Client: How does this starting minibinder sit on its target, a flavodoxin domain-containing protein from Actinomycetes?

Binder: DESPEGFVEHLLDGMSDDEFKKFVKAMIRHYFPDDEEVAAEADKDLSIEEVRELFRKELRKFALSIA

Target: MNHPLVTFTSRYGSTRRYAHALAETLDTRAVDLASMRDAASADPLIVLAPQYVTTILGRRRIIRAIRSAPGRTALVVVALSPADDPGRGALAQKLVAATGRAVTVFQLRGDLDPDRLRWWDRVLMAALRRELRRTPDEPVARLLLPRERVELVDESTLGPIVDWVQRRES

Predicted structure:
């Protein structure tokens, strides 16, 4: 009898938080994608990963894991941008196509946590904020100029994922 | 002594247009090393205004993804 497996990669923390919360709700474990040996008994397999600019971190490992899973698979993408941003959809579908499998996609929003930023990440954020002061009315400026910390993690957005996992024939 | 925020303020206040263009190209290579489309755009003979726009565009992508 197969059971759900939650696997993830995370650079800045939000994906790890979602992965652990999801695994806890599903009474399973959240396994780091780099440490996962195989998905041979995972049904469904849920892979969580953050977007990073024009890619999804862990792309090759994600594809390998999805291809090795015997049953249903889901990809959960985490980023600061709105969940319905067309660029997020397009990027996720490009990865799904590369797997050659039917994969359900979920889009979640995360936090900007200044304590998780590396020194060069903070250089880039400072440079961006300096440039954004020239266009203070743009949506990204209104988000980033008044605050160093953004808190958009919302564990209630895991609800549809839990429903998807639990929607099974008896 | 050298906070990232202080580093940026000091450095950027003193940059010539040529230095800024080089900085933007180096930043793109450091954070987006496999993005051939962005690298090709950065290699064009861009005006300073076009380089600033590219800089903002790529930094927005970075900022909106780091979660």
């Amino acid at each position: 009898m197969n059971h759900p497996l939650v696997t993830f990669t995370s650079r800045y923390g939000s994906t790890r938080r979602y992965a652990h919360a999801l695994a806890e709700t599903l009474d399973t474990r959240a396994v780091d994608l780099a440490s996962m040996r195989d998905a041979a008994s995972a049904d469904p397999l849920i892979v969580l990963a953050p977007q990073y600019v024009t890619t999804i971190l862990g792309r090759r490992r994600i594809i390998r894991a999805i291809r090795s899973a015997p049953g249903r698979t889901a990809l959960v993408v985490v980023a600061l941008s709105p969940a319905d941003d067309p660029g997020r959809g397009a990027l996720a579908q490009k990865l799904v196509a590369a797997t050659g499998r039917a994969v359900t996609v979920f889009q979640l929003r995360g936090d900007l946590d200044p304590d998780r930023l590396r020194w060069w990440d903070r250089v880039l954020m400072a440079a961006l904020r300096r440039e954004l002061r020239r266009t203070p009315d743009e949506p990204v400026a209104r988000l980033l100029l008044p605050r160093e910390r953004v808190e958009l993690v919302d564990e209630s957005t895991l609800g549809p994922i839990v429903d998807w996992v639990q929607r099974r024939e008896s | 002594d050298e906070s990232p925020e202080g580093f940026v303020e000091h450095l950027l206040d003193g940059m010539s247009d040529d230095e800024f263009k080089k900085f933007v190209k180096a930043m793109i290579r450091h954070y987006f090393p496999d993005d051939e489309e962005v690298a090709a755009e950065a290699d064009k003979d861009l005006s300073i205004e076009e380089v600033r726009e590219l800089f903002r565009k790529e930094l927005r992508k970075f900022a909106l993804s780091i979660a």

Consultant: Its helices lie against the target helix running from Trp119 past Glu131, while its tail reaches target Tyr12, Ser14 and Leu80. Every structure and binding outcome here is predicted, and none is measured.

Client: Round one makes the binder substitutions I66V and A67V. Ile66 touches target Tyr12, Leu112 and Met125; Ala67 hydrogen-bonds to target Ser14 and touches Ala79, Leu80 and Gly110.

Consultant: The pair is predicted to boost binding and becomes the incumbent. Val66 trades target Met125 for Leu117. Val67 adds target Val78 and Asp111, perhaps filling spare room, though neither substitution is isolated.

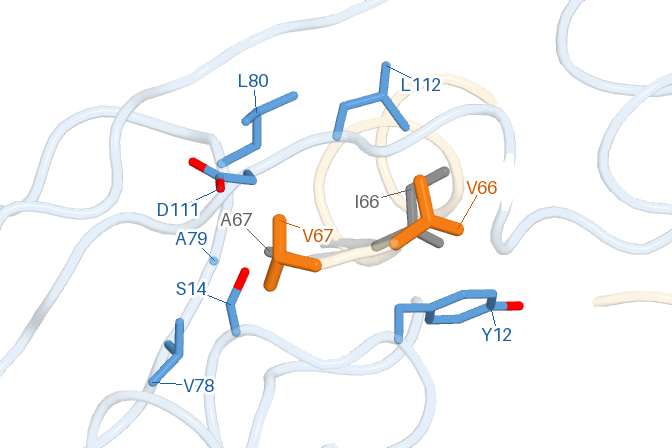
I66V and A67V (old side chains gray, new orange) appear with target Tyr12, Ser14, Val78 and Leu112 (blue). Dashes in these pictures mark polar contacts in a single prediction; the text follows the consensus of the predictions, so the two can differ.

Client: What about D35R with V67L? Asp35 grazes target Thr54, and Val67 nestles against target Val78 through Leu80.

Consultant: The calculation strongly disfavors them. No reliable pose emerges, so crowding by leucine is only a guess.

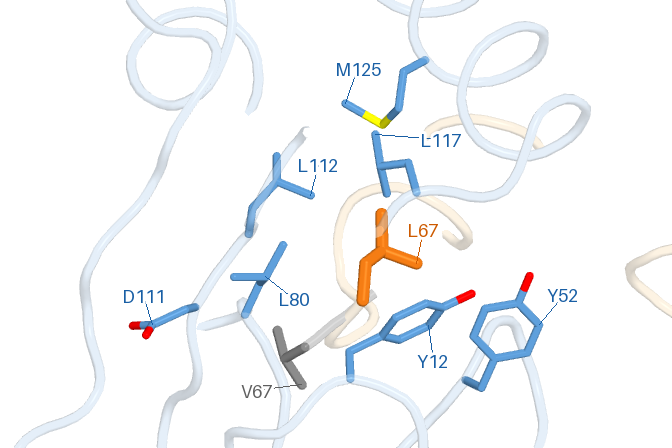
V67L is drawn with target Tyr12, Leu80 and Leu112.

Client: And D35Q with F62Y? Asp35 skims target Thr54; Phe62 meets target Tyr52, Val53, Asp121 and Leu124.

Consultant: They are predicted to diminish binding. Gln35 and Tyr62 hydrogen-bond to target Thr54 and Asp121 respectively, but the ring leaves target Tyr52 and Val53. The bonds may not repay that lost packing.

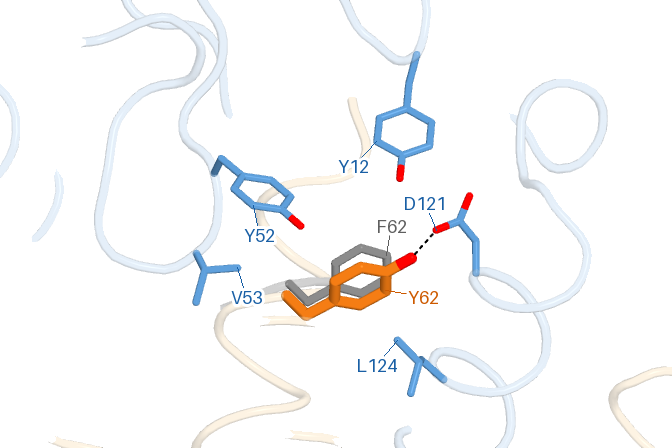
F62Y appears with target Tyr52, Val53, Asp121 and Leu124.

Client: Next come R60W and L64Y. Arg60 rests on target Leu128 and Val140, Leu64 on target Leu80 and Ser81.

Consultant: This round is predicted to destabilize the complex. Tyr64 keeps the backbone bond to target Leu80 and adds Val140, but Trp60 hardly reaches target Leu128, possibly leaving its large ring unburied.

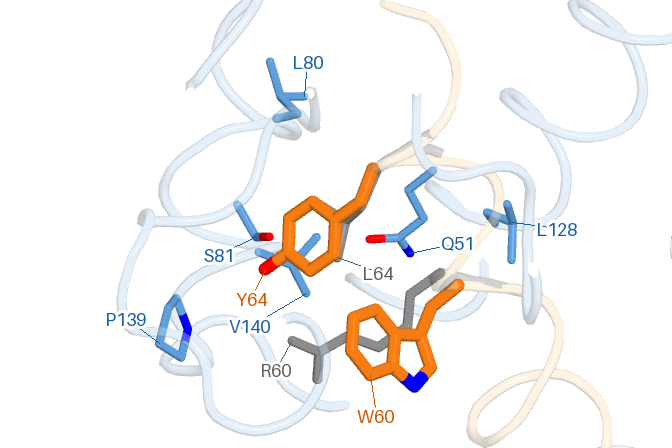
R60W and L64Y are shown with target Leu80, Leu128 and Val140.

Client: How do D35N and V66Y fare? Asp35 brushes target Thr54, while Val66 contacts target Tyr12, Leu112 and Leu117.

Consultant: Predicted binding is about unchanged, so the incumbent stays. Tyr66 adds target Met125 and a hydrogen bond to Asp121, perhaps offset by contacts lost along the binder's second helix.

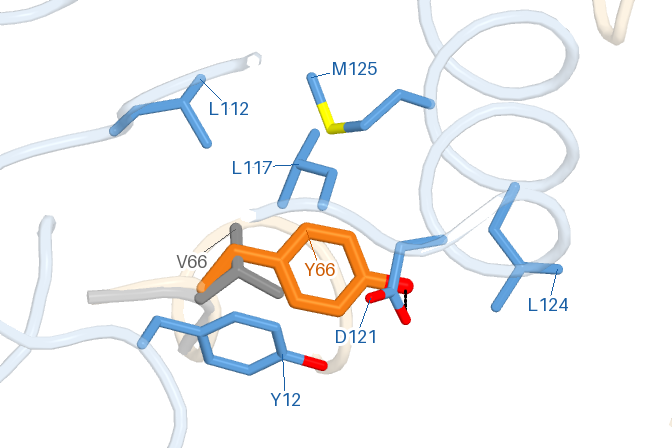
V66Y is pictured with target Tyr12, Asp121 and Met125.

Client: What of F7W and F62W? Phe7 leans on target Trp119, and Phe62 on target Tyr52, Val53, Asp121 and Leu124.

Consultant: Favored by the calculation, both enter the incumbent. The tryptophans keep those partners, and Trp62 adds target Met125. Broader rings plausibly cover more nonpolar surface, though their shares cannot be separated.

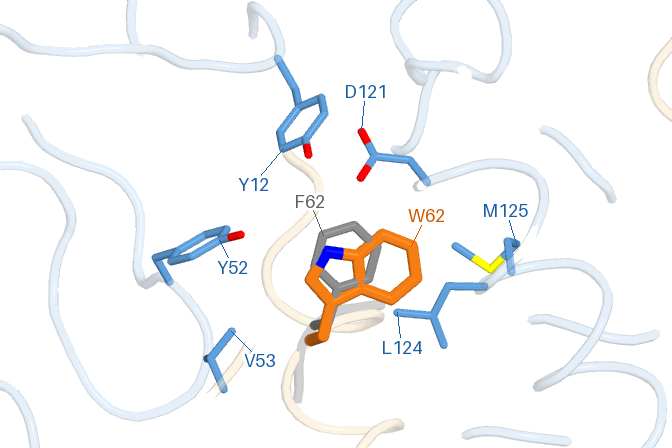
F62W appears among target Tyr52, Val53, Leu124 and Met125.

Client: Now M27F, H30K and K61I. Met27 touches target Leu124, His30 has no lasting partner, and Lys61 grazes target Val53 and Thr54.

Consultant: Together they are predicted to stabilize the complex, and all carry forward. Phe27 retains target Leu124, Lys30 stays unengaged, and Ile61 settles against target Val53. That match of branched hydrophobic side chains may contribute.

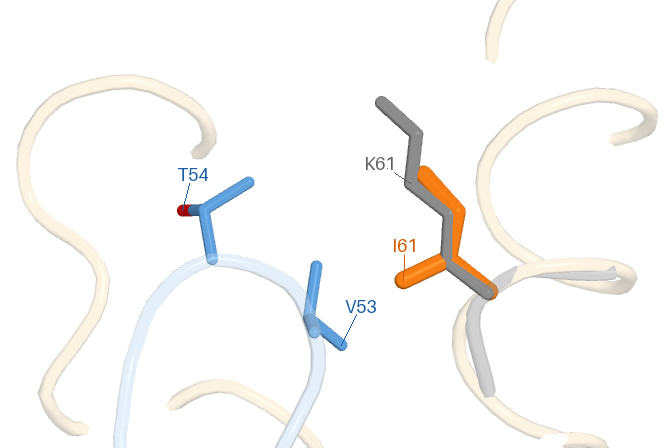
K61I is shown beside target Val53 and Thr54.

Client: And F32L with V67Y? Phe32 contacts target Val53; Val67 bonds to target Ser14 and touches Val78 through Leu80.

Consultant: They are predicted to diminish binding sharply. The binder cannot be placed reliably; tyrosine may be too bulky there, but no contacts confirm it.

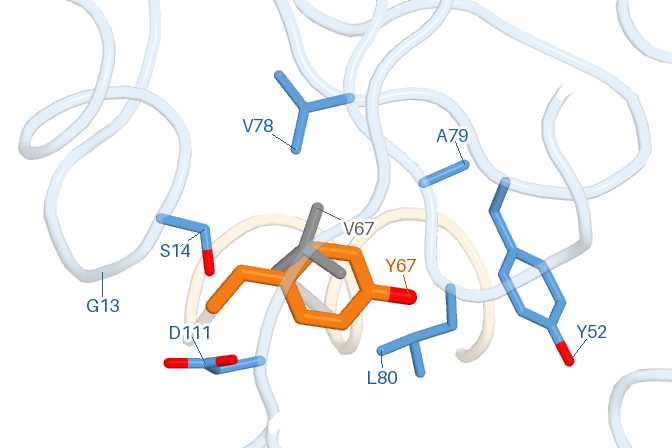
V67Y is drawn with target Ser14, Val78 and Leu80.

Client: What about E2S, P4W and P33I? Glu2 makes a backbone hydrogen bond with target Trp119, Pro4 touches target Trp119, Arg122 and Val123, and Pro33 skims target Tyr52.

Consultant: The set is disfavored by the calculation. Ser2 and Ile33 find no stable partners, and Trp4 loses target Arg122, suggesting a looser fit at the binder's amino terminus.

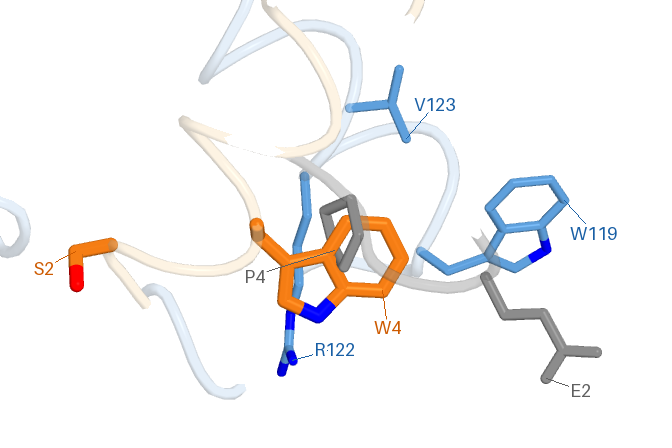
E2S and P4W appear with target Trp119, Arg122 and Val123.

Client: Then R56K and L64K? Arg56 pairs with target Glu131 near the like-charged Arg134; Leu64 lies against target Leu80 and Val140.

Consultant: The calculation is essentially indifferent, and neither is kept. Lys56 preserves the salt bridge, while Lys64 retains only the backbone bond to target Leu80. Reduced repulsion might balance lost packing.

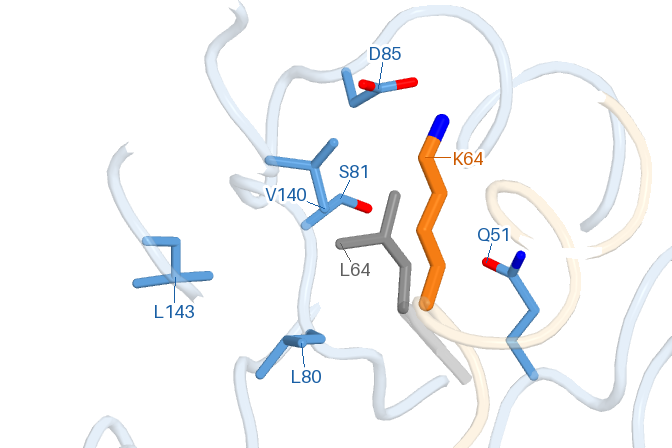
L64K is pictured with target Leu80, Ser81 and Val140.

Client: Consider Y31M, L59F and V67M. Tyr31 hydrogen-bonds to target Asp121 and Tyr52, Leu59 touches target Leu124, Ala127 and Leu128, and Val67 sits by target Val78.

Consultant: These are predicted to destabilize the complex severely. Without a trustworthy pose, contacts cannot explain why, although enlarging binder position 67 is again a suspect.

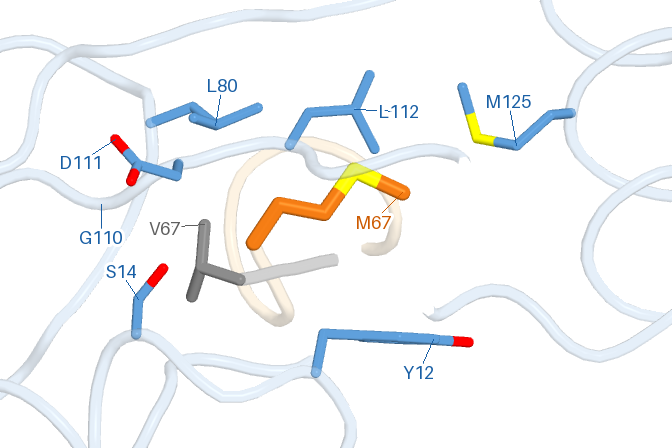
V67M is drawn with target Ser14, Leu80 and Gly110.

Client: How about D13A, Y31T and I61M? Asp13 forms a salt bridge with target Arg130, Tyr31's side chain meets target Asp121 and Leu124, and Ile61 touches target Val53.

Consultant: They are heavily disfavored by the calculation. Met61 keeps its partner, but the bridge disappears and Thr31 retains only a backbone bond with target Tyr52. Losing tyrosine's ring and hydroxyl probably contributes.

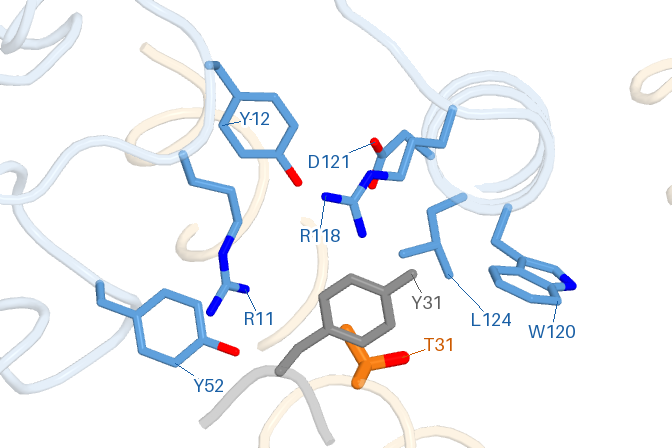
Y31T appears with target Tyr52, Asp121 and Leu124.

Client: And W7R with D13L? Trp7 lies across target Trp119, Trp120 and Val123, while Asp13 pairs with target Arg130.

Consultant: This combination is predicted to diminish binding. Arg7 loses target Trp120, and Leu13 holds nothing steadily. A charged side chain may suit that hydrophobic patch poorly.

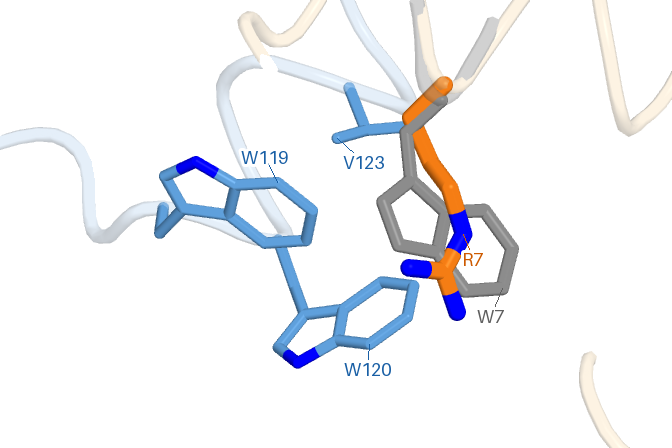
W7R is shown with target Trp119, Trp120 and Val123.

Client: What about W7Y, D13N and D34E? Trp7 and Asp13 start with those same partners; Asp34 has no regular contact.

Consultant: Predicted stability hardly moves, leaving the incumbent in place. Tyr7 keeps tryptophan's partners, Glu34 brushes target Arg59, and Asn13 gives up the salt bridge. That bridge thus looks dispensable, pointing toward Y31T and W7R in the preceding setbacks.

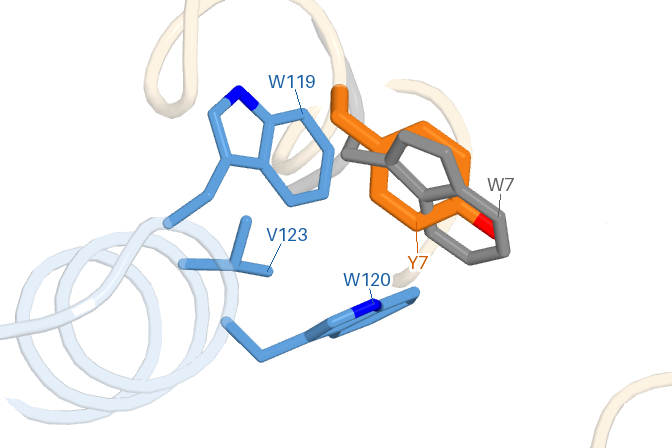
W7Y appears beside target Trp119, Trp120 and Val123.

Client: Suppose W7R, D34E and L64K come together. Trp7 covers the target's Trp119 patch, Asp34 is free, and Leu64 touches target Leu80 and Val140.

Consultant: They are predicted to destabilize the complex greatly. Lys64 gains a salt bridge to target Asp85, but Arg7 and Glu34 lack steady contacts, and binder Glu2 and Pro4 lose target Trp119. Arginine is the likeliest cause, since the other substitutions each appear in neutral rounds.

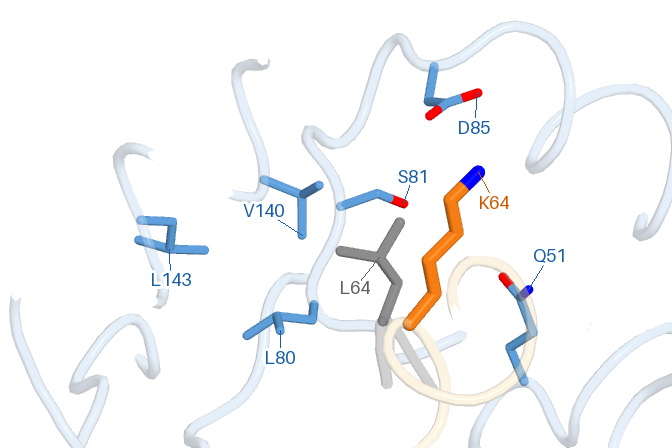
L64K is drawn with target Leu80, Ser81 and Asp85.

Client: And E2I with V67Q? Glu2 has a backbone bond with target Trp119, as Val67 does with target Ser14.

Consultant: The calculation disfavors them. Ile2 only grazes target Trp119. Gln67 bonds to the backbone of target Gln51 and Val78 but loses the Ser14 bonds, so either end could be responsible.

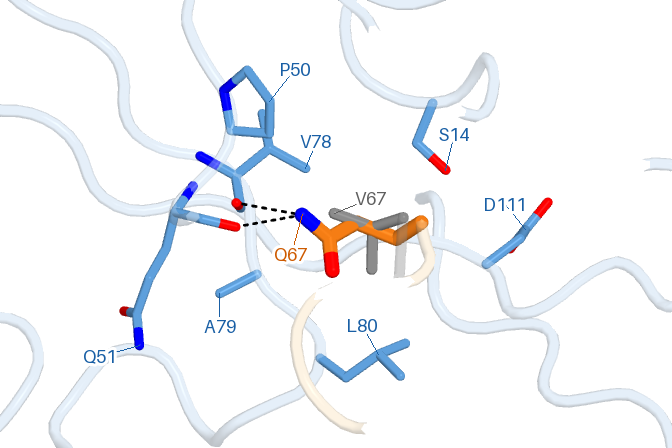
V67Q is pictured with target Ser14, Gln51 and Val78.

Client: Which design comes out best?

Consultant: The incumbent from round seven, carrying F7W, M27F, H30K, K61I, F62W, I66V and A67V. It is strongly favored over the start by the calculation, with a confidently modelled interface.

Sequence: DESPEGWVEHLLDGMSDDEFKKFVKAFIRKYFPDDEEVAAEADKDLSIEEVRELFRKELRIWALSVV

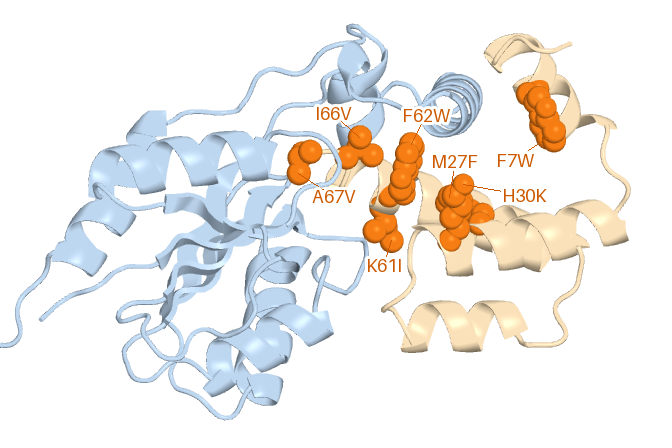
The whole complex shows the target in pale blue and the binder in pale orange, with substituted side chains as orange spheres.

Client: So what does this target want from a binder?

Consultant: The predictions favor aromatic cover along the target helix: tryptophan or tyrosine at binder position 7 against target Trp119 and Trp120, binder Trp62 against target Leu124 and Met125, and binder Tyr31 bonding to target Asp121. Nonpolar binder residues Phe27 and Leu59 flank target Leu124, while binder Ile61 meets target Val53. At the tail, they favor compact valines at 66 and 67, with backbone bonds from binder positions 64 and 67 to target Leu80 and Ser14.

Because substitutions come in groups, these preferences are inferences. The predictions argue against arginine at binder position 7, replacing Tyr31, anything larger than valine at 67, and trading nonpolar packing for extra hydrogen bonds.